Mutations in a minibinder designed against a group II intron maturase-specific domain

The starting design was a helical minibinder of 94 residues, modelled against a group II intron maturase-specific domain-containing protein from a Rhodocyclaceae bacterium. It lay across a largely helical surface, making most of its contacts through its fifth and sixth helices. All structures and binding changes described here were computed rather than measured.

Target sequence: MKRAQADLDKVHQAQEALARITSTVRSRTFYLTVHRRGASGQWSLRWRNMGVRGGHIAWSEIEGYFDRLSPQLKGWYRKINARAISLNADEQRARASVRAASGAGRFGCQVGREPE

Starting binder sequence: MKKITKEQIEKIIKEALKESNLSPEEKAKYSPEAIRRIAKEILSVIESNPSVFNGDSSFEKKYEILKKALEKIMEDDYELVLDISLQIAEIIEQ

Predicted structure:
Amino acid sequence: MKRAQADLDKVHQAQEALARITSTVRSRTFYLTVHRRGASGQWSLRWRNMGVRGGHIAWSEIEGYFDRLSPQLKGWYRKINARAISLNADEQRARASVRAASGAGRFGCQVGREPE
Amino acid sequence: MKKITKEQIEKIIKEALKESNLSPEEKAKYSPEAIRRIAKEILSVIESNPSVFNGDSSFEKKYEILKKALEKIMEDDYELVLDISLQIAEIIEQ
Repeated sequence: MKRAQADLDKVHQAQEALARITSTVRSRTFYLTVHRRGASGQWSLRWRNMGVRGGHIAWSEIEGYFDRLSPQLKGWYRKINARAISLNADEQRARASVRAASGAGRFGCQVGREPE
Repeated sequence: MKKITKEQIEKIIKEALKESNLSPEEKAKYSPEAIRRIAKEILSVIESNPSVFNGDSSFEKKYEILKKALEKIMEDDYELVLDISLQIAEIIEQ
């Protein structure tokens, strides 16, 4: 219980830190935020577009801007995105471990339910 | 955890400069001697923070310390700072 929760907390802290890394870039166009589902408690990093529209933006749309970026920024965004995907996967695995440790995954009882 | 070397840091800086949009005049301040000095300073920052760089600290914390140090050294070249900081942090994390 304590170890599984500590592992999940660590992933959440890393997600918040990565979001801060992107949100503090001078003159940024795109940045990550942590999206948190109320029901499941799932956290995920998602891209947002600065100052143009408040909604989330798909990575494929960000890639559409790459021809206008310096080589340094292109590489930086690609590496940040790869890490965000990895942290989102880590969060799902750590959260599943917390559920298993708490007995939420009881066998023989279909909680046919929570899209995470 | 693998230790990053001064030579690896020098290589990262040289390649980032080569790939950059800086003019020859703008690159001139980054002589081979200047690059060696920058690499030495960054290695000193890493060695002065063993609890971060030799321990369990997150990738993000390592990146932020490196970025802060490089901002002071290369303050006019912000996009290079971002790129170099991230590359160094990635090698340290491997």

Binder helix 5 met target A14, A17, I21, W76 and R83, while helix 6 ran from target V25 and R26 past Q72 and W76 to K79 and I80. Each mutant was compared with the parent, the best design up to that point. Mutations always refer to the binder.

I65V left predicted affinity about the same. Neither side chain at this helix 5 position made steady contact with the target, so removing a methyl group changed little at the interface.

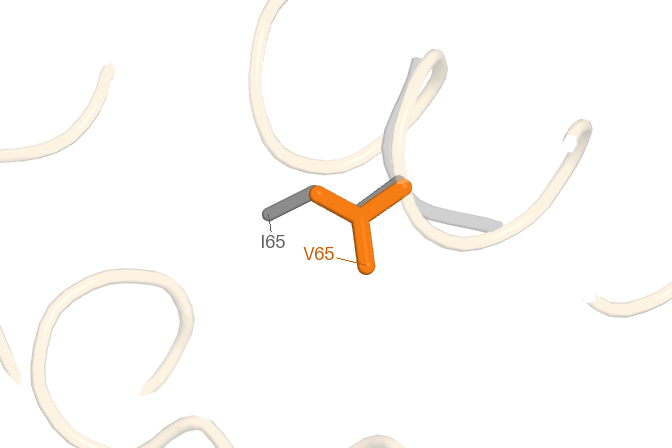
I65V, with no target residue near enough to draw; close-ups show the old side chain in gray, the new in orange and target residues in blue. Throughout, dashed lines are the polar contacts of just the one model drawn; the text goes by what most predictions agree on, which may be fewer bonds.

N21D also made little difference to predicted affinity. This loop residue rested against target P71 as either asparagine or aspartate, suggesting that the contact tolerated a negative charge on a side chain of similar shape.

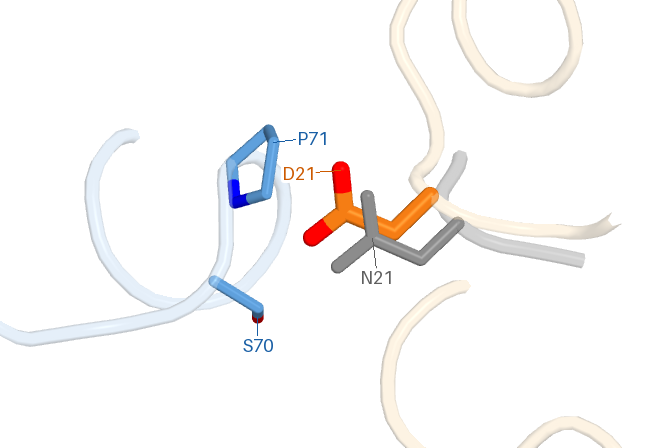
N21D beside target S70 and P71.

F59Q lowered predicted affinity sharply. In helix 5, the phenylalanine had lain against target R83, whereas glutamine found no steady partner. The hydrogen bond from binder Y63 to target W76 also disappeared, as did the contact of binder L86 with target K79. The ring may have supported the surrounding interface as well as offering arginine a flat surface.

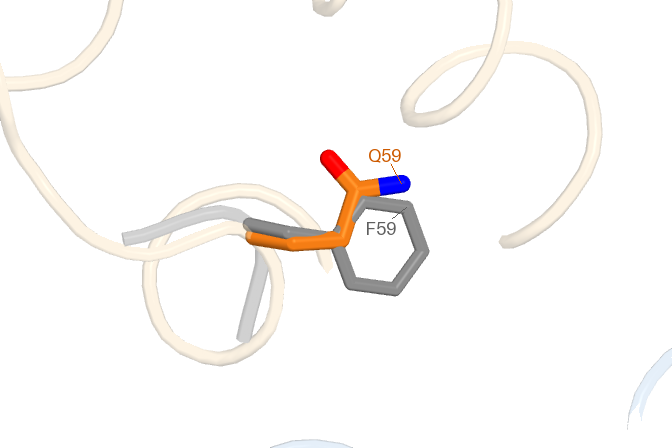
F59Q, with the old binder laid onto the new pose and no target residue close enough to draw.

With L82M, predicted affinity was lower. The helix 6 leucine had nestled against target V25 and W76, and methionine kept these partners while also reaching target L73. This hydrophobic patch may suit a compact, branched side chain better than a longer, flexible one.

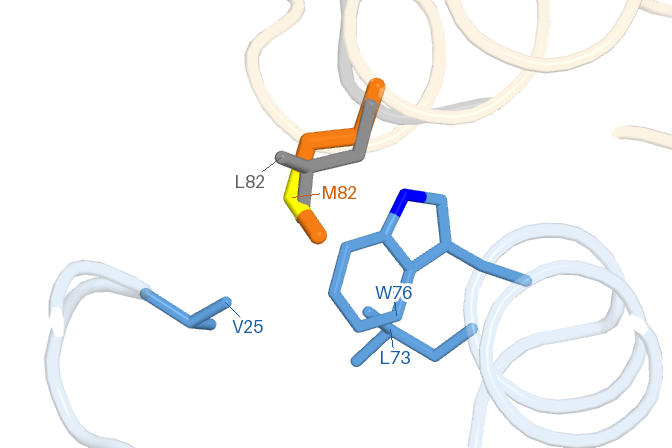
L82M with target V25, L73 and W76.

E60I gave much lower predicted affinity. The glutamate in helix 5 had touched target A14, A17 and I21 and formed a salt bridge with target R83. The mutant could not be placed reliably on the target, plausibly because isoleucine supplied nonpolar surface without the reach or charge to pair with arginine.

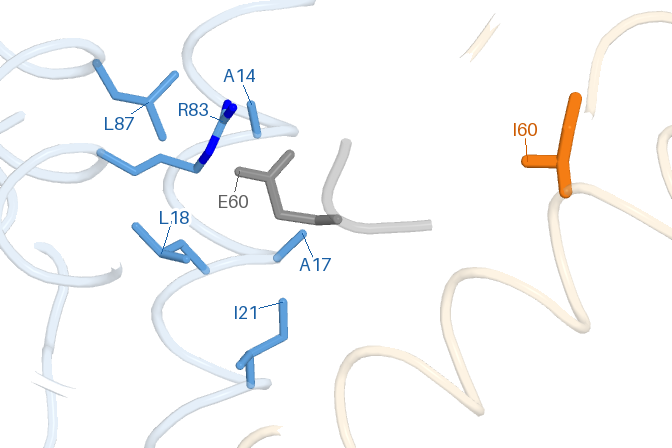
E60I, laid onto the parent's pose, near target A14, A17, I21 and R83.

Predicted affinity fell steeply with F59A. Like glutamine, alanine made no steady contact where phenylalanine had met target R83. The similar results for a polar and a small replacement suggested that the ring's bulk or aromatic character mattered.

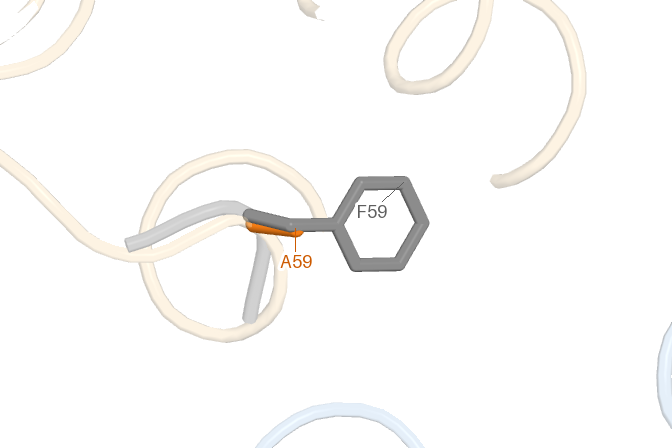
F59A, with the old binder laid onto the new pose and no target residue within drawing range.

The double mutant F59R/L82F had far lower predicted affinity, and its binding position was uncertain. It put a positive charge where the ring had faced target R83, and a bulkier side chain where leucine had met target V25 and W76. Repulsion or crowding could have contributed, but their effects could not be separated.

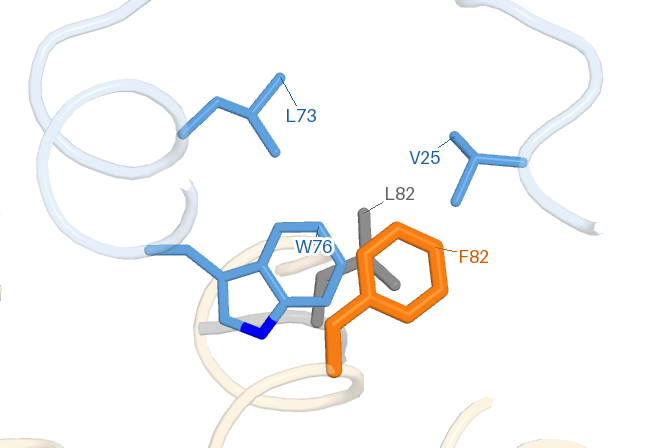
L82F from F59R/L82F, with target V25, L73 and W76.

L80M raised predicted affinity and became the new parent. The leucine in helix 6 had leaned on target Q72, which methionine only grazed. Further along that helix, binder E93 gained a salt bridge with target R83. The local contacts did not explain the improvement, though a small adjustment of the helix was possible.

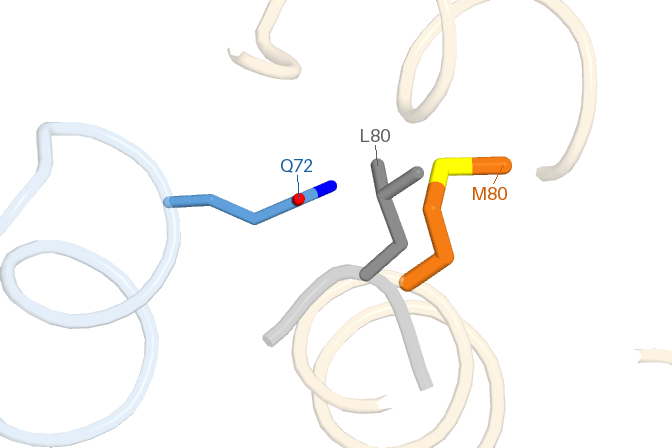
L80M beside target Q72.

In the L80M background, N21D left predicted affinity essentially unchanged. Both residues just brushed target S70 and P71. The mutant lacked the bridge between binder E93 and target R83, which argued against that bridge alone explaining the preceding gain.

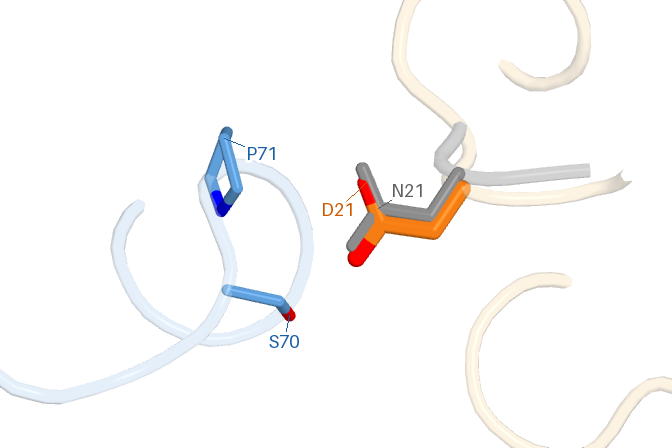
N21D in the L80M background, with target S70 and P71.

L86V/I91V, both in helix 6, matched the parent in predicted affinity and was not kept. Binder L86 had touched target W76, K79 and I80; the shorter valine no longer reached I80, and position 91 had no steady partner before or after. Binder E60 took over from E93 in pairing with target R83. A smaller hydrophobic residue thus seemed acceptable at position 86.

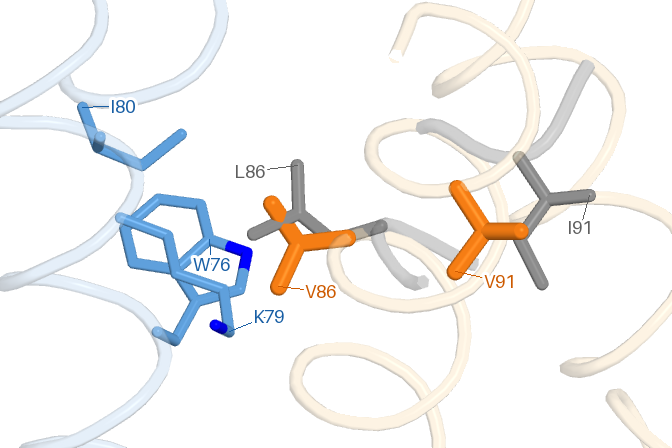
L86V/I91V with target W76, K79 and I80.

L86E reduced predicted affinity greatly, leaving no dependable model of the complex. Although target K79 offered a positive charge nearby, the leucine had also covered target W76 and I80. Burying a carboxylate against these nonpolar side chains was probably costly in a way that valine was not.

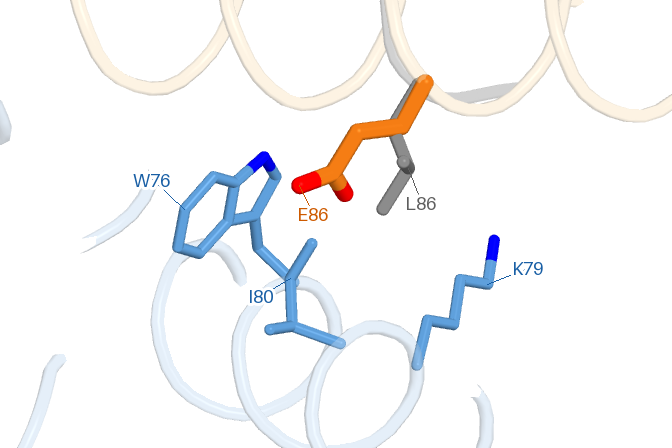
L86E, laid onto the parent's pose, with target W76, K79 and I80.

Predicted affinity was lower for D83M. The aspartate in helix 6 had both touched and hydrogen-bonded to target Q72. Methionine lay against target G75, W76 and K79 instead, and this new packing apparently did not make up for leaving Q72.

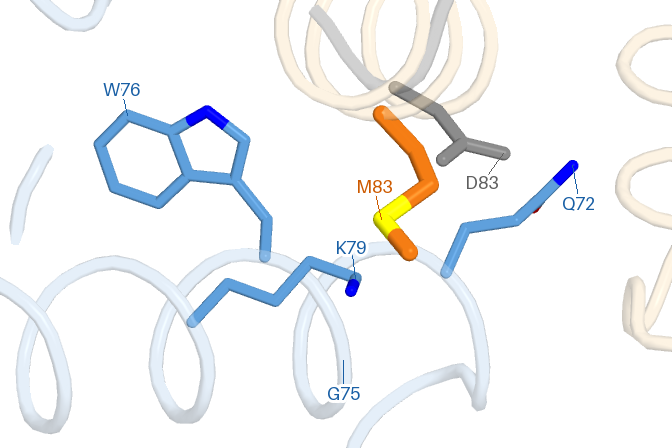
D83M among target Q72, G75, W76 and K79.

I13L/L82F caused a large drop in predicted affinity. Position 13, in helix 1, had no steady target contact in either form. In this parent, binder L82 lay against target W76 and hydrogen-bonded to it through the backbone; phenylalanine touched target V25 and W76 but lost that bond. A poorly fitting ring was a plausible cause, although I13L could have disturbed the binder's own packing.

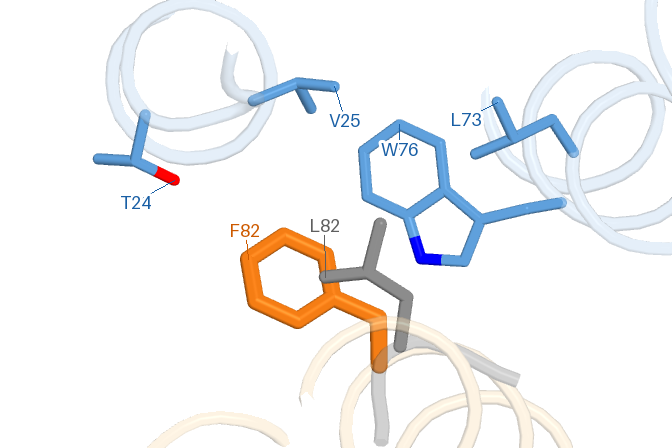
L82F from I13L/L82F, with target T24, V25, L73 and W76.

For E79N/L82K, predicted affinity was much lower and no convincing bound arrangement emerged. Binder E79, in helix 6, had hydrogen-bonded to target S70 while lying along target Q72 and L73. The shorter asparagine may have fallen short of the serine, and lysine brought a charge to the hydrophobic site beside target W76. Either could have been responsible.

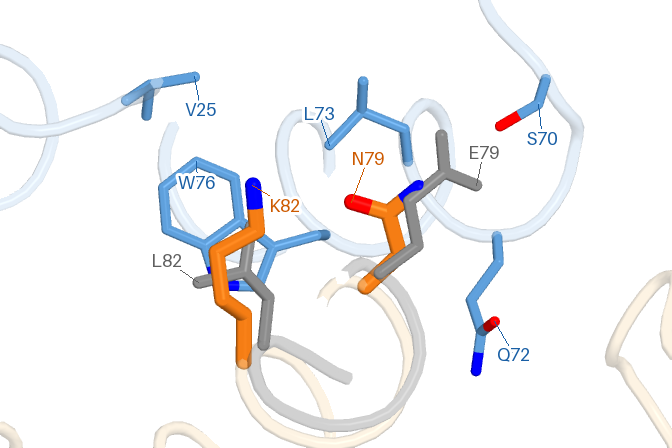
E79N/L82K with target V25, S70, Q72, L73 and W76.

Y63L/E90Y likewise lowered predicted affinity substantially, with the binder's placement unresolved. In helix 5, Y63 had contacted target I21 and W76 and hydrogen-bonded to the latter, while E90 in helix 6 had formed a salt bridge with target K79. Leucine lacks the hydroxyl and tyrosine lacks the charge, so the cost could not be assigned to either mutation.

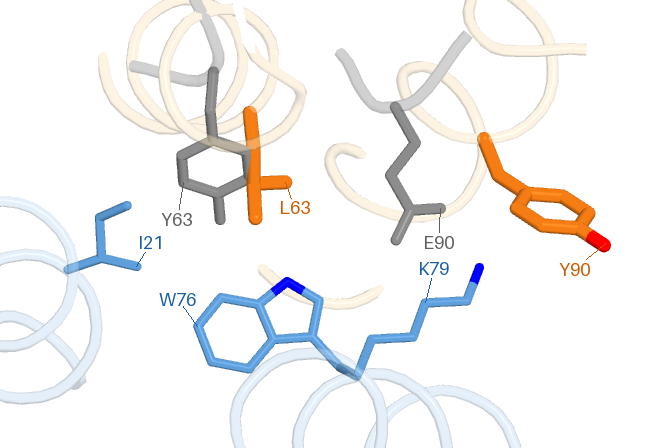
Y63L/E90Y with target I21, W76 and K79.

E93R had no appreciable effect on predicted affinity. It replaced the salt bridge to target R83 with a nearby like charge, and binder F59 lost its contact with that arginine. However, binder E60 now paired with target R83, perhaps compensating. The result also hinted that F59 contributed more than its direct contact.

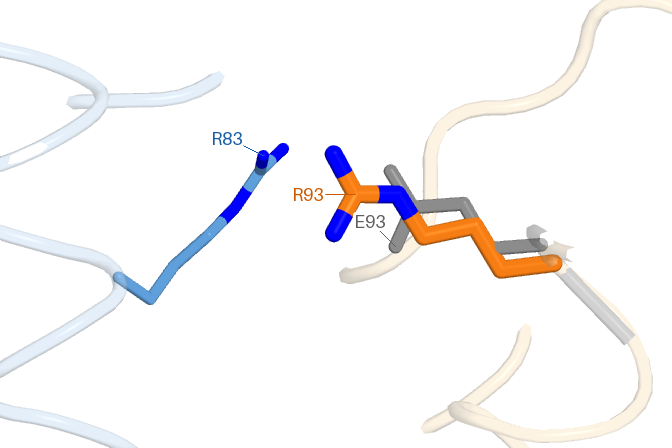
E93R beside target R83.

Predicted affinity was higher for M80L/D83L, which became the parent. The restored binder L80 rested on target Q72 again. Binder L83 gave up the aspartate's hydrogen bond but stayed against target Q72 and added target G75 and K79. Meanwhile, binder N21 replaced the backbone of binder A16 as a hydrogen-bond partner of Q72. Leucine at position 83 may have suited the site by extending the packing without leaving Q72, as methionine had done, although the two were tested with different residues at position 80.

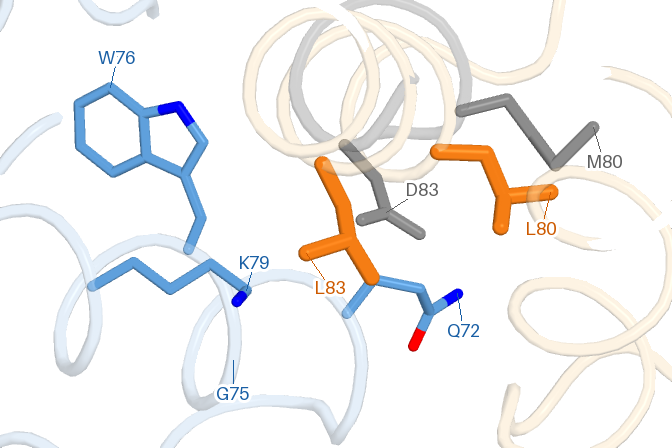
M80L/D83L with target Q72, G75, W76 and K79.

Q87T kept predicted affinity near that of the new parent. The helix 6 glutamine had lain against target K79, which the shorter threonine scarcely reached, and the bridge from binder E93 to target R83 was lost. Neither contact appeared essential.

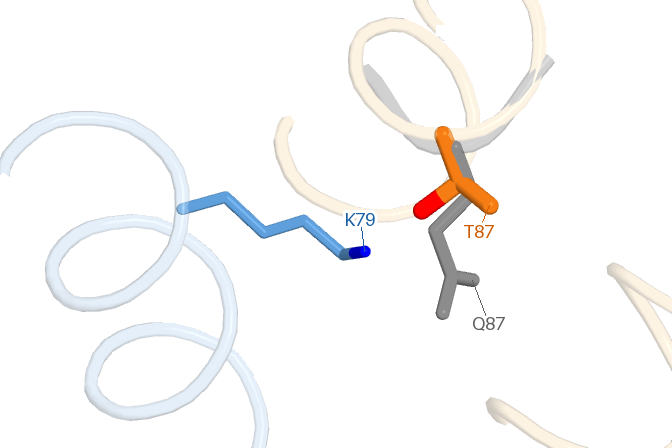
Q87T beside target K79.

S20H/Q87E had much lower predicted affinity. Binder S20, in a loop, had touched target Q72, but histidine made no steady contact. Binder E87 formed a salt bridge where glutamine had simply rested on target K79, yet the binder shifted. Its N21 lost contact with target P71 and its hydrogen bond to target Q72, and its Y78 no longer bonded to the backbone of target R26. The larger loop residue or the new charge pair could have driven the movement.

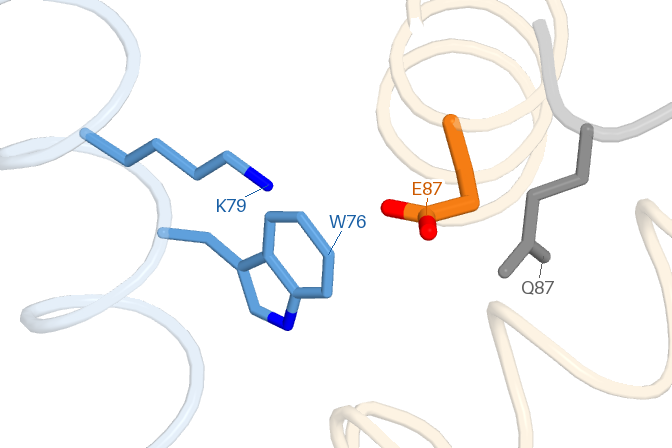
Q87E from S20H/Q87E, with the old binder laid onto the new pose, near target W76 and K79.

The best design overall came from M80L/D83L. Because M80L reversed the earlier L80M, it differed from the start only by D83L, which was therefore enough to raise predicted affinity in the starting background. Its interface was modelled with confidence.

Final binder sequence: MKKITKEQIEKIIKEALKESNLSPEEKAKYSPEAIRRIAKEILSVIESNPSVFNGDSSFEKKYEILKKALEKIMEDDYELVLLISLQIAEIIEQ

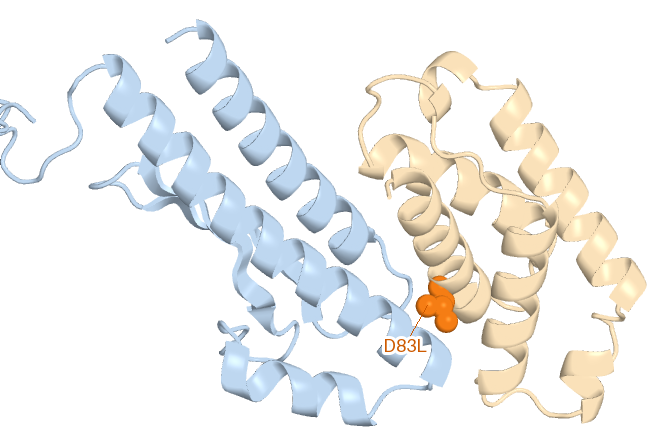
The final complex, with the target in pale blue, the binder in pale orange and the side chain that differs from the start as orange spheres.

Taken together, the predictions favored compact hydrophobic side chains along binder helix 6: leucine at 82 against target V25 and W76, leucine at 83 across target Q72, G75 and K79, and leucine or valine at 86 against target W76 and K79. In helix 5, they favored phenylalanine at 59 and glutamate at 60, which paired with target R83 in the starting design and target R20 in the final one. Binder Y63, E79 and E90 supplied polar links to target W76, S70 and K79, respectively, and seemed worth retaining, as did the small S20, though each was changed only in a double mutant. Binder positions 21, 65, 91 and 93 tolerated the replacements tried, and position 87 accepted threonine.

The predictions disfavored removing the ring at binder position 59, isoleucine at 60, a charge at 86, and methionine at 82 or 83. Every mutant with phenylalanine or lysine at 82 also fared poorly, though always alongside another mutation. In these models, the target was best served by closely fitting hydrophobic packing around its W76, bordered by polar contacts, and an extra contact or salt bridge did not by itself ensure higher predicted affinity.